# Redesigning a nanobody against ribosomal protein uL29

The target was large ribosomal subunit protein uL29 from a Chitinophagales bacterium.

Target sequence: MAKQKLNMKELTTEEIVDKLKEDSSHYTKMKFNHVVTTLENPMTLRRLRRDIARMKTELKARSTAKNIALA

Starting nanobody, numbered sequentially along the chain: QVQLVESGGGLVQAGGSLRLSCAASGFTVSEGNMRWYRQAPGKEREWVAAILRREGRTYYADSVKGRFTISRDNAKNTVYLQMNSLKPEDTAVYYCNVAFPEPGSFGDQYWGQGTQVTVSA

The predicted pose of the binder on its target:
């Protein structure tokens, strides 16, 4: 089977909520356990923070779209 | 090589039940988010159910809640969709899917080939 990149819009709202919880916890653990030089690639933390922000934006957009459809 | 092979589809009368299987190879089913999708003729593919990696939390589309159950057998490396109280509107090709999210990435996904489910009135 061919591998396909998964984008955020292909996740259900429940999957985004679950990933957001997990990634936020992961980010906190990485920051807390980052004792100076534990991580060789600080871009991993930056990418994780960015993706957390993007997931929050997507959840807000879905909530707004639902409210419009209900009106 | 990640592979997903669906089976268990068929023709069933409304009110009946079917159990779909998704046999996985090339990975352990607890490593990924395992999902079922369906696509009815002339409609867009829609998500049906998911069982998430590790702890195996389950989620369902509103249209199937209370009727469908997703489950996972790690020993057989297989995911199931138990479909009860089937309705004609459940008629579709059902696809198994796996997603492998990672920290800092949404990751990759893989699709099975699908199995036909037909529910007659």
């Amino acid at each position: 089977m061919a591998k396909q990149k998964l984008n955020m819009k292909e996740l259900t709202t429940e999957e985004i909520v679950d990933k957001l919880k997990e990634d936020s916890s992961h980010y906190t653990k990485m920051k807390f356990n980052h004792v100076v030089t534990t991580l060789e690639n600080p871009m991993t933390l930056r990418r994780l923070r960015r993706d957390i922000a993007r997931m929050k934006t997507e959840l807000k957009a879905r909530s707004t779209a639902k409210n419009i459809a209900l009106a | 090589q990640v592979q997903l092979v669906e089976s268990g589809g068929g023709l069933v009368q409304a009110g009946g039940s079917l159990r779909l299987s998704c046999a996985a190879s090339g990975f352990t089913v607890s490593e990924g988010n395992m999902r079922w999708y369906r696509q009815a003729p002339g409609k867009e593919r829609e998500w049906v159910a998911a069982i998430l990696r590790r702890e195996g939390r389950t989620y369902y589309a509103d249209s199937v809640k209370g009727r469908f159950t997703i489950s996972r057998d790690n020993a057989k490396n297989t995911v199931y969709l138990q479909m009860n109280s089937l309705k004609p509107e459940d008629t579709a090709v059902y696809y198994c899917n796996v997603a492998f999210p990672e920290p800092g990435s949404f990751g990759d996904q893989y699709w099975g080939q699908g199995t036909q489910v037909t529910v007659s009135a």

All structures and effects on binding here were computed rather than measured, with each verdict reflecting how a predicted interface was rated.

## Q109N

Shortening Gln109 in the nanobody's CDR3 loop to asparagine gave a variant that ranked lower than the starting design. The glutamine had paired backbone to backbone with target Gln4, rested against Gln4 and Leu6, and hydrogen-bonded to Glu10. Asparagine offered the same amide one carbon closer to the backbone, yet the nanobody could no longer be placed reliably on the target, suggesting that reach mattered. The starting design remained the incumbent.

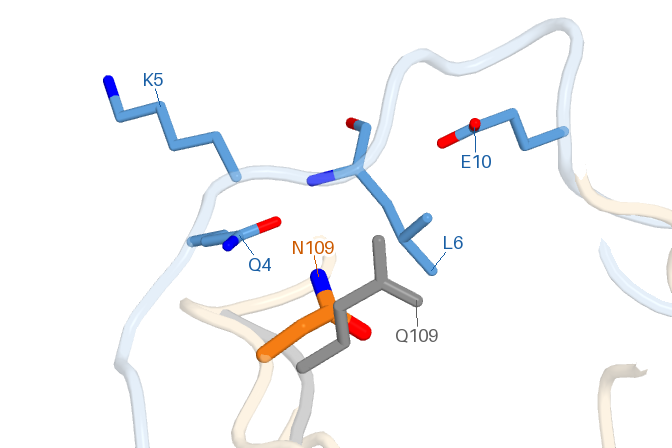
Q109N, with the old side chain in gray, the new one in orange, and target Gln4, Lys5, Leu6 and Glu10 in blue. Throughout, dashed lines are the polar contacts of just the one model drawn; the description keeps to bonds found in a majority of the models.

## P103I

The CDR3 replacement P103I left the ranking about where it was. Proline had leaned on His26 in a target helix, and isoleucine kept that contact while also reaching target Leu48. Touching more surface brought no clear advantage, so proline stayed.

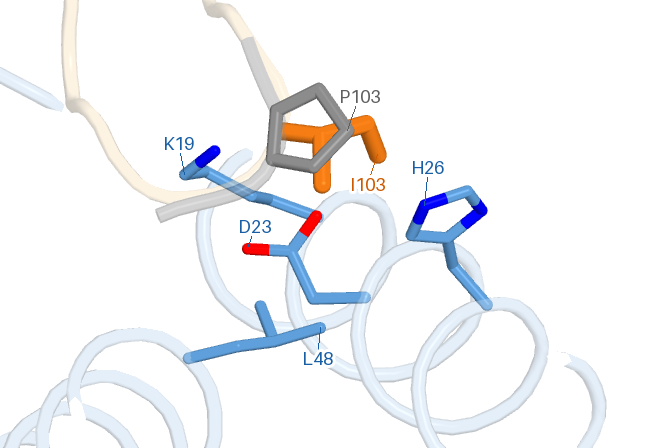
P103I beside target Lys19, Asp23, His26 and Leu48.

## Q109V

With valine in place of binder Gln109, the design ranked lower. As with asparagine, no dependable model of the complex emerged. Valine is short and branched, with no amide to offer target Glu10. Together, the two variants suggested that glutamine's length helped it lie along target Gln4 and Leu6, and it was retained.

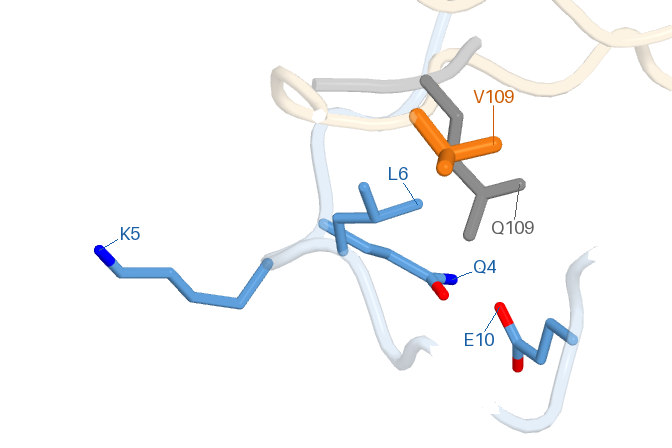
Q109V with target Gln4, Lys5, Leu6 and Glu10.

## P101L

Exchanging CDR3 Pro101 for leucine moved the design higher in the ranking. Proline had packed against target Lys19, whereas leucine touched both Lys19 and Leu11. Its longer, nonpolar side chain probably suited the patch formed by that leucine and the hydrocarbon stem of the lysine.

Elsewhere, binder Phe106 gave up its own contact with target Leu11, and binder Gln113 lost touch with target Met1. The variant became the incumbent despite those losses.

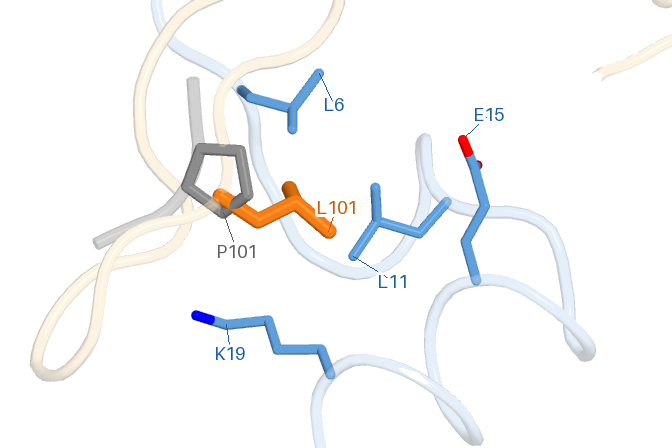
P101L among target Leu6, Leu11, Glu15 and Lys19.

## R53L

R53L, in CDR2, ranked lower than the new incumbent and was dropped. The arginine had formed salt bridges with target Asp18 and Glu22, acidic residues about one helical turn apart. Leucine made no lasting contact with the target. Binder Phe106 picked up target Leu6, but this apparently could not make up for the missing charge pairing.

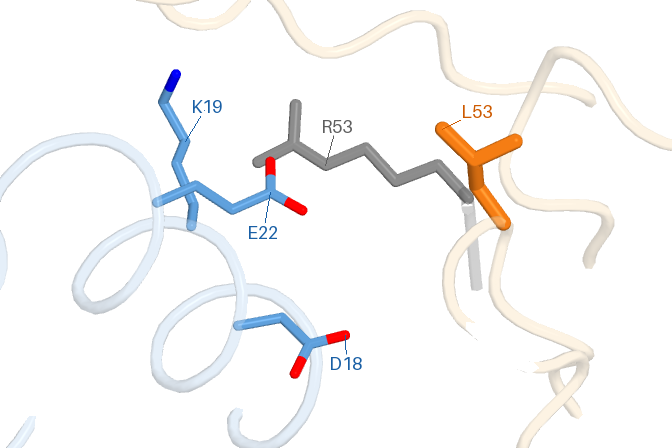
R53L opposite target Asp18, Lys19 and Glu22.

## G104R

A variant with arginine at CDR3 Gly104 ranked roughly level with the incumbent. Glycine had only grazed target Leu48 and Asp51, and the much larger arginine merely brushed Arg47 and Asp51, forming no steady salt bridge. Binder Tyr110 gained contacts with target Met1 and Ala2, while binder Ser105 lost a backbone hydrogen bond to target Asp51. Glycine was kept.

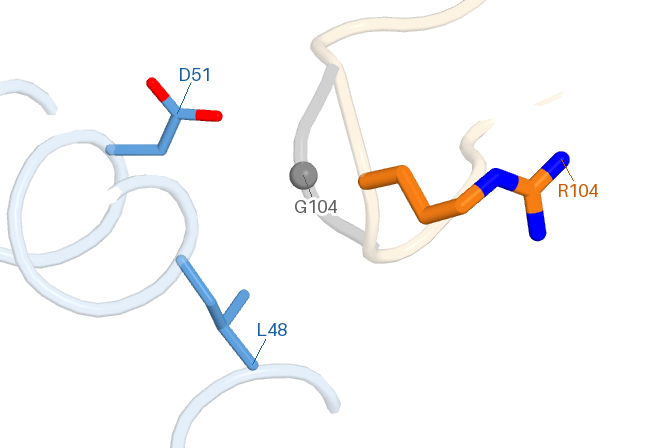
G104R near target Leu48 and Asp51.

## Y59L

Replacing CDR2 Tyr59 with leucine made little difference to the ranking. Both side chains lay against target Glu14, so the contact seemed not to require an aromatic ring. The incumbent kept its tyrosine.

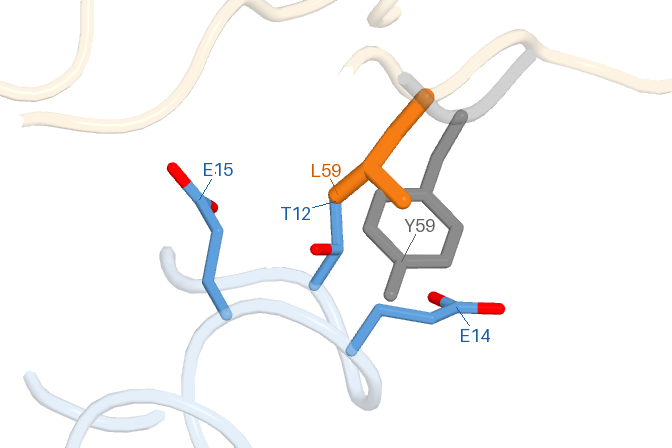
Y59L alongside target Thr12, Glu14 and Glu15.

## P103I with Leu101 in place

Tried on the design carrying Leu101, P103I again ranked about the same. Isoleucine preserved proline's contact with target His26 and added Asp23 and Leu48. Binder Tyr110 also reached target Ala2, but the backbone hydrogen bond from binder Ser105 to target Asp51 disappeared. The gains and the loss may have offset each other, and the replacement was not carried forward.

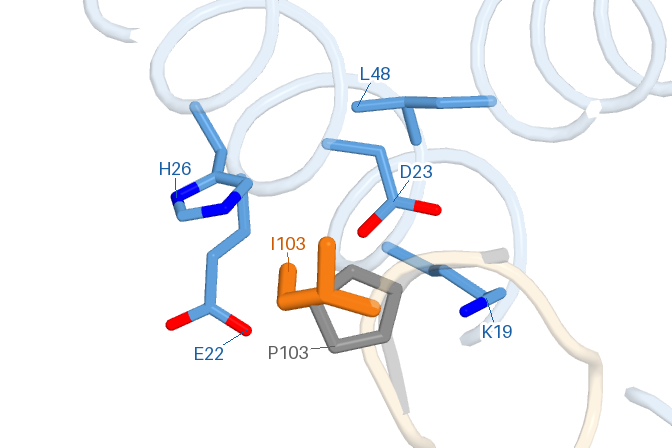
P103I with target Lys19, Glu22, Asp23, His26 and Leu48.

## L101S

The design ranked lower when binder Leu101 became serine. The small polar side chain hydrogen-bonded to target Lys19 but gave up leucine's packing against Leu11 and Lys19. Hydrogen bonds also vanished elsewhere: binder Asn33 to target Glu15, binder Arg35 to the backbone of target Glu10, and binder Ser105 to target Asp51. A polar contact appeared to be a poor substitute for nonpolar bulk here, and leucine stayed.

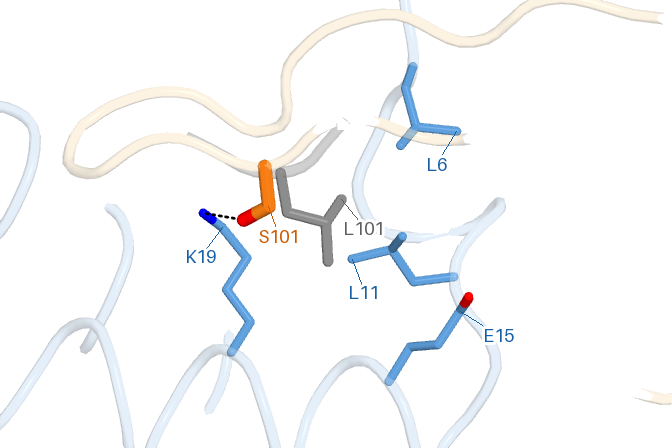
L101S amid target Leu6, Leu11, Glu15 and Lys19.

## D108Y

D108Y, in CDR3, ranked higher and joined P101L in the incumbent. Aspartate had both packed against target Lys3 and formed a salt bridge with it. Tyrosine kept the packing without the charge pair, and neighboring binder Tyr110 gained a contact with target Ala2.

An aromatic ring can lie along a lysine's carbon chain, and a salt bridge exposed to water is often worth little. Either could help explain the trade, although the contacts alone did not settle the cause.

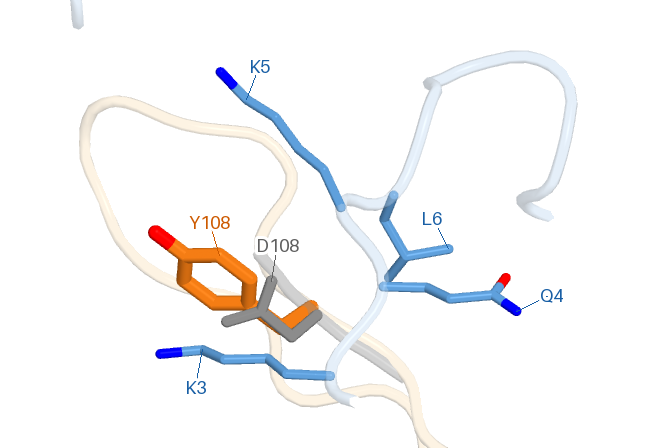
D108Y next to target Lys3, Gln4, Lys5 and Leu6.

## R53S

Serine at CDR2 position 53 ranked lower than the updated incumbent. In that design Arg53 formed a salt bridge with target Asp18, whereas the short, neutral serine found no consistent partner. New contacts arose between binder Gln3 and target Met1 and between binder Arg54 and target Glu22, but they evidently did not compensate. Arginine was retained.

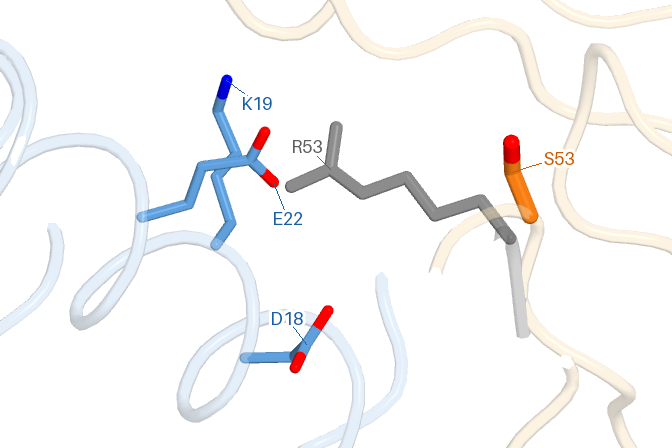
R53S facing target Asp18, Lys19 and Glu22.

## R53G

Removing the same side chain altogether, with R53G, also put the design lower. The salt bridge to target Asp18 was gone, and glycine made no stable contact in its place. Nonpolar, polar and minimal residues had now all fallen short, pointing to a need for arginine's positive charge and long reach. The incumbent stood.

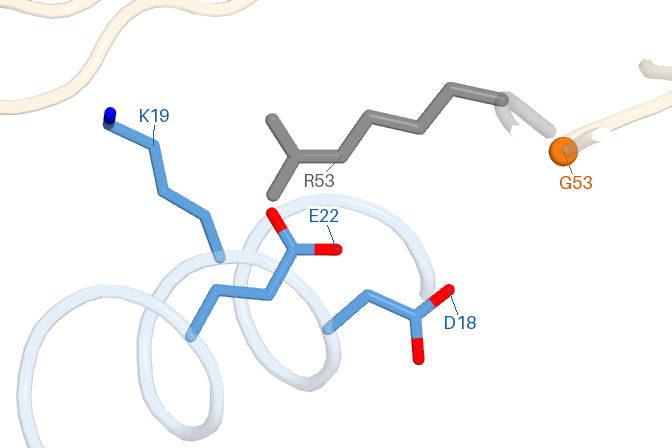
R53G across from target Asp18, Lys19 and Glu22.

## L101G

The CDR3 variant L101G ranked lower and was set aside. Without a side chain, the position lost its hold on target Leu11 and Lys19. Leucine had now outranked proline, serine and glycine, and it alone packed against target Leu11, supporting the idea that covering this nonpolar patch was useful.

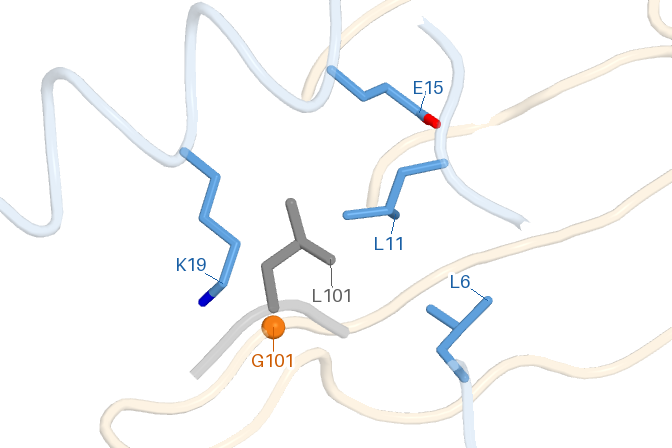
L101G with target Leu6, Leu11, Glu15 and Lys19.

## R54S

Changing CDR2 Arg54 to serine lowered the ranking, so arginine stayed. Its salt bridge with target Glu22 disappeared, and serine did not engage the target. Binder Arg53 also lost its salt bridge to target Asp18, and binder Leu52 its contact with target Glu15, although binder Gln3 gained one with target Met1. Arg54 may therefore have helped hold its neighbors against the acidic helix.

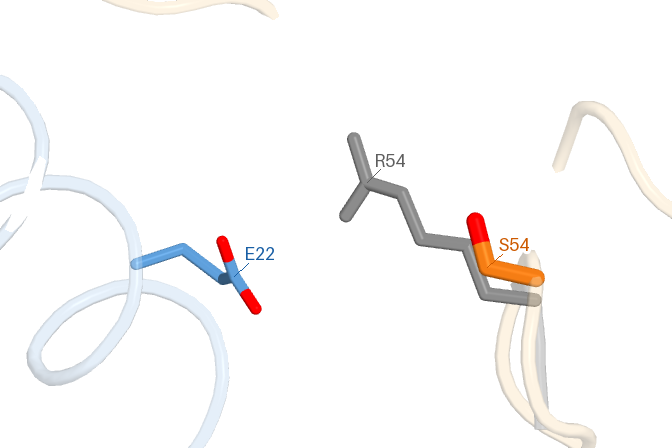
R54S and target Glu22.

## G107M

Methionine in place of CDR3 Gly107 ranked higher, making this variant the incumbent. Glycine had contributed a backbone-to-backbone hydrogen bond with target Leu6. Methionine preserved it and laid its side chain against target Leu6, Asn7, Met8, Leu11 and Lys19. Long, flexible and nonpolar, it probably filled space that glycine had left open between the target's N-terminal segment and the nearby helix.

The surroundings adjusted too. Binder Gly104 gained backbone hydrogen bonds to target Lys19 and Asp23, and binder Arg53 settled against target Glu22. In exchange, binder Arg35 lost its hydrogen bond to the backbone of target Glu10, binder Ser105 its bond to target Lys19, and binder Leu52 its contact with target Glu15.

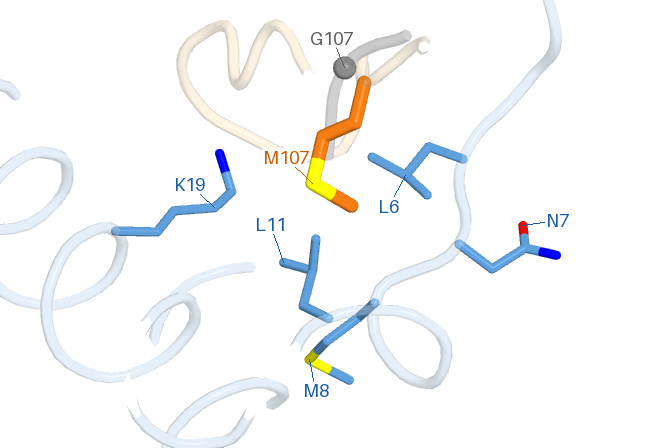
G107M among target Leu6, Asn7, Met8, Leu11 and Lys19.

## M107Q

Glutamine at binder position 107 ranked lower than methionine. It maintained the backbone bond to target Leu6, touched Leu6 and Lys19, and added a hydrogen bond to Lys19, but it no longer packed against Asn7, Met8 or Leu11.

Binder Gly104 lost its bonds to target Lys19 and Asp23. Meanwhile, binder Arg53 and Arg54 formed salt bridges with target Glu22, and binder Arg35 recovered its bond to target Glu10. Since glutamine and methionine are similar in length, nonpolar character was the likely advantage, and Met107 was kept.

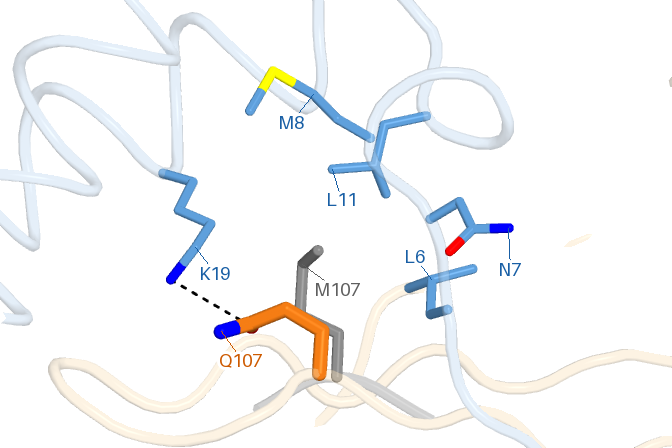
M107Q beside target Leu6, Asn7, Met8, Leu11 and Lys19.

## Y59F

The ranking was essentially unchanged by Y59F in CDR2. Phenylalanine rested against target Glu14 as tyrosine had. Taken with the earlier leucine variant, this suggested that neither the hydroxyl nor the ring was essential. Tyrosine remained in the incumbent.

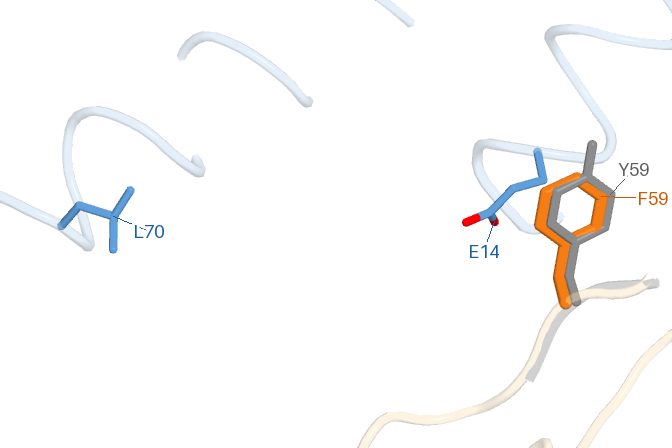
Y59F with target Glu14 and Leu70.

## R35A

Trimming CDR1 Arg35 to alanine sent the design far lower in the ranking. The arginine had formed a salt bridge with target Glu15, and without it the prediction yielded no trustworthy arrangement of the two proteins. That charge pair may have anchored the nanobody on the helix, though there were no reliable new contacts to compare. The replacement was discarded.

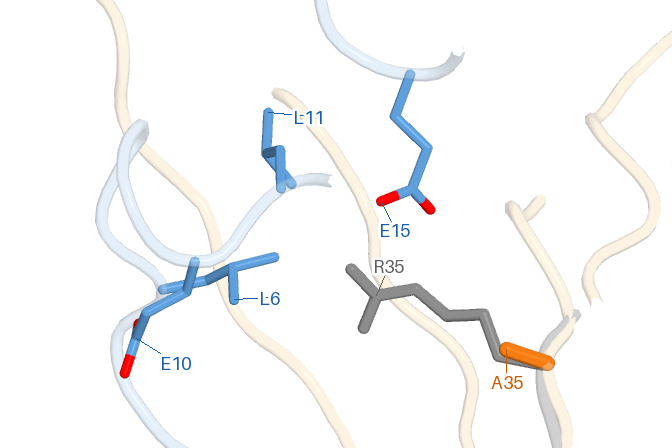
R35A, overlaid on the incumbent's pose, with target Leu6, Glu10, Leu11 and Glu15.

## The final design: P101L, D108Y and G107M

The best design carried P101L, D108Y and G107M, all in CDR3. It ranked far higher than the starting nanobody, and its interface was predicted with moderate confidence.

Final sequence: QVQLVESGGGLVQAGGSLRLSCAASGFTVSEGNMRWYRQAPGKEREWVAAILRREGRTYYADSVKGRFTISRDNAKNTVYLQMNSLKPEDTAVYYCNVAFLEPGSFMYQYWGQGTQVTVSA

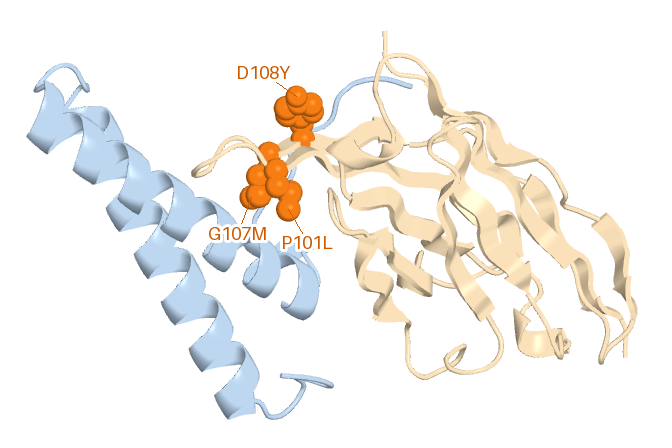
The final complex, with the target in pale blue, the nanobody in pale orange and the side chains from P101L, D108Y and G107M as orange spheres.

## What this target wanted from a binder

Along the target's acidic helix, the predictions favored long, positively charged side chains. Binder Arg35 paired with target Glu15, and binder Arg53 with target Asp18. Binder Arg54 also outranked serine, although its salt bridge to target Glu22 was absent from the final model.

Around target Leu11 and the stem of Lys19, they favored nonpolar bulk, supplied by binder Leu101 and Met107. Along the target's N-terminal segment, binder residues 107 and 109 paired their backbones with target Leu6 and Gln4. Glutamine was preferred at 109, and tyrosine outranked aspartate at 108, beside target Lys3. Binder positions 59, 103 and 104 tolerated the replacements tried without clear benefit.

For predicted binding, the changes to avoid were stripping the arginines from positions 35, 53 and 54, shortening Gln109, and putting small or polar residues at 101 or 107, where a new hydrogen bond did not appear to repay the lost packing.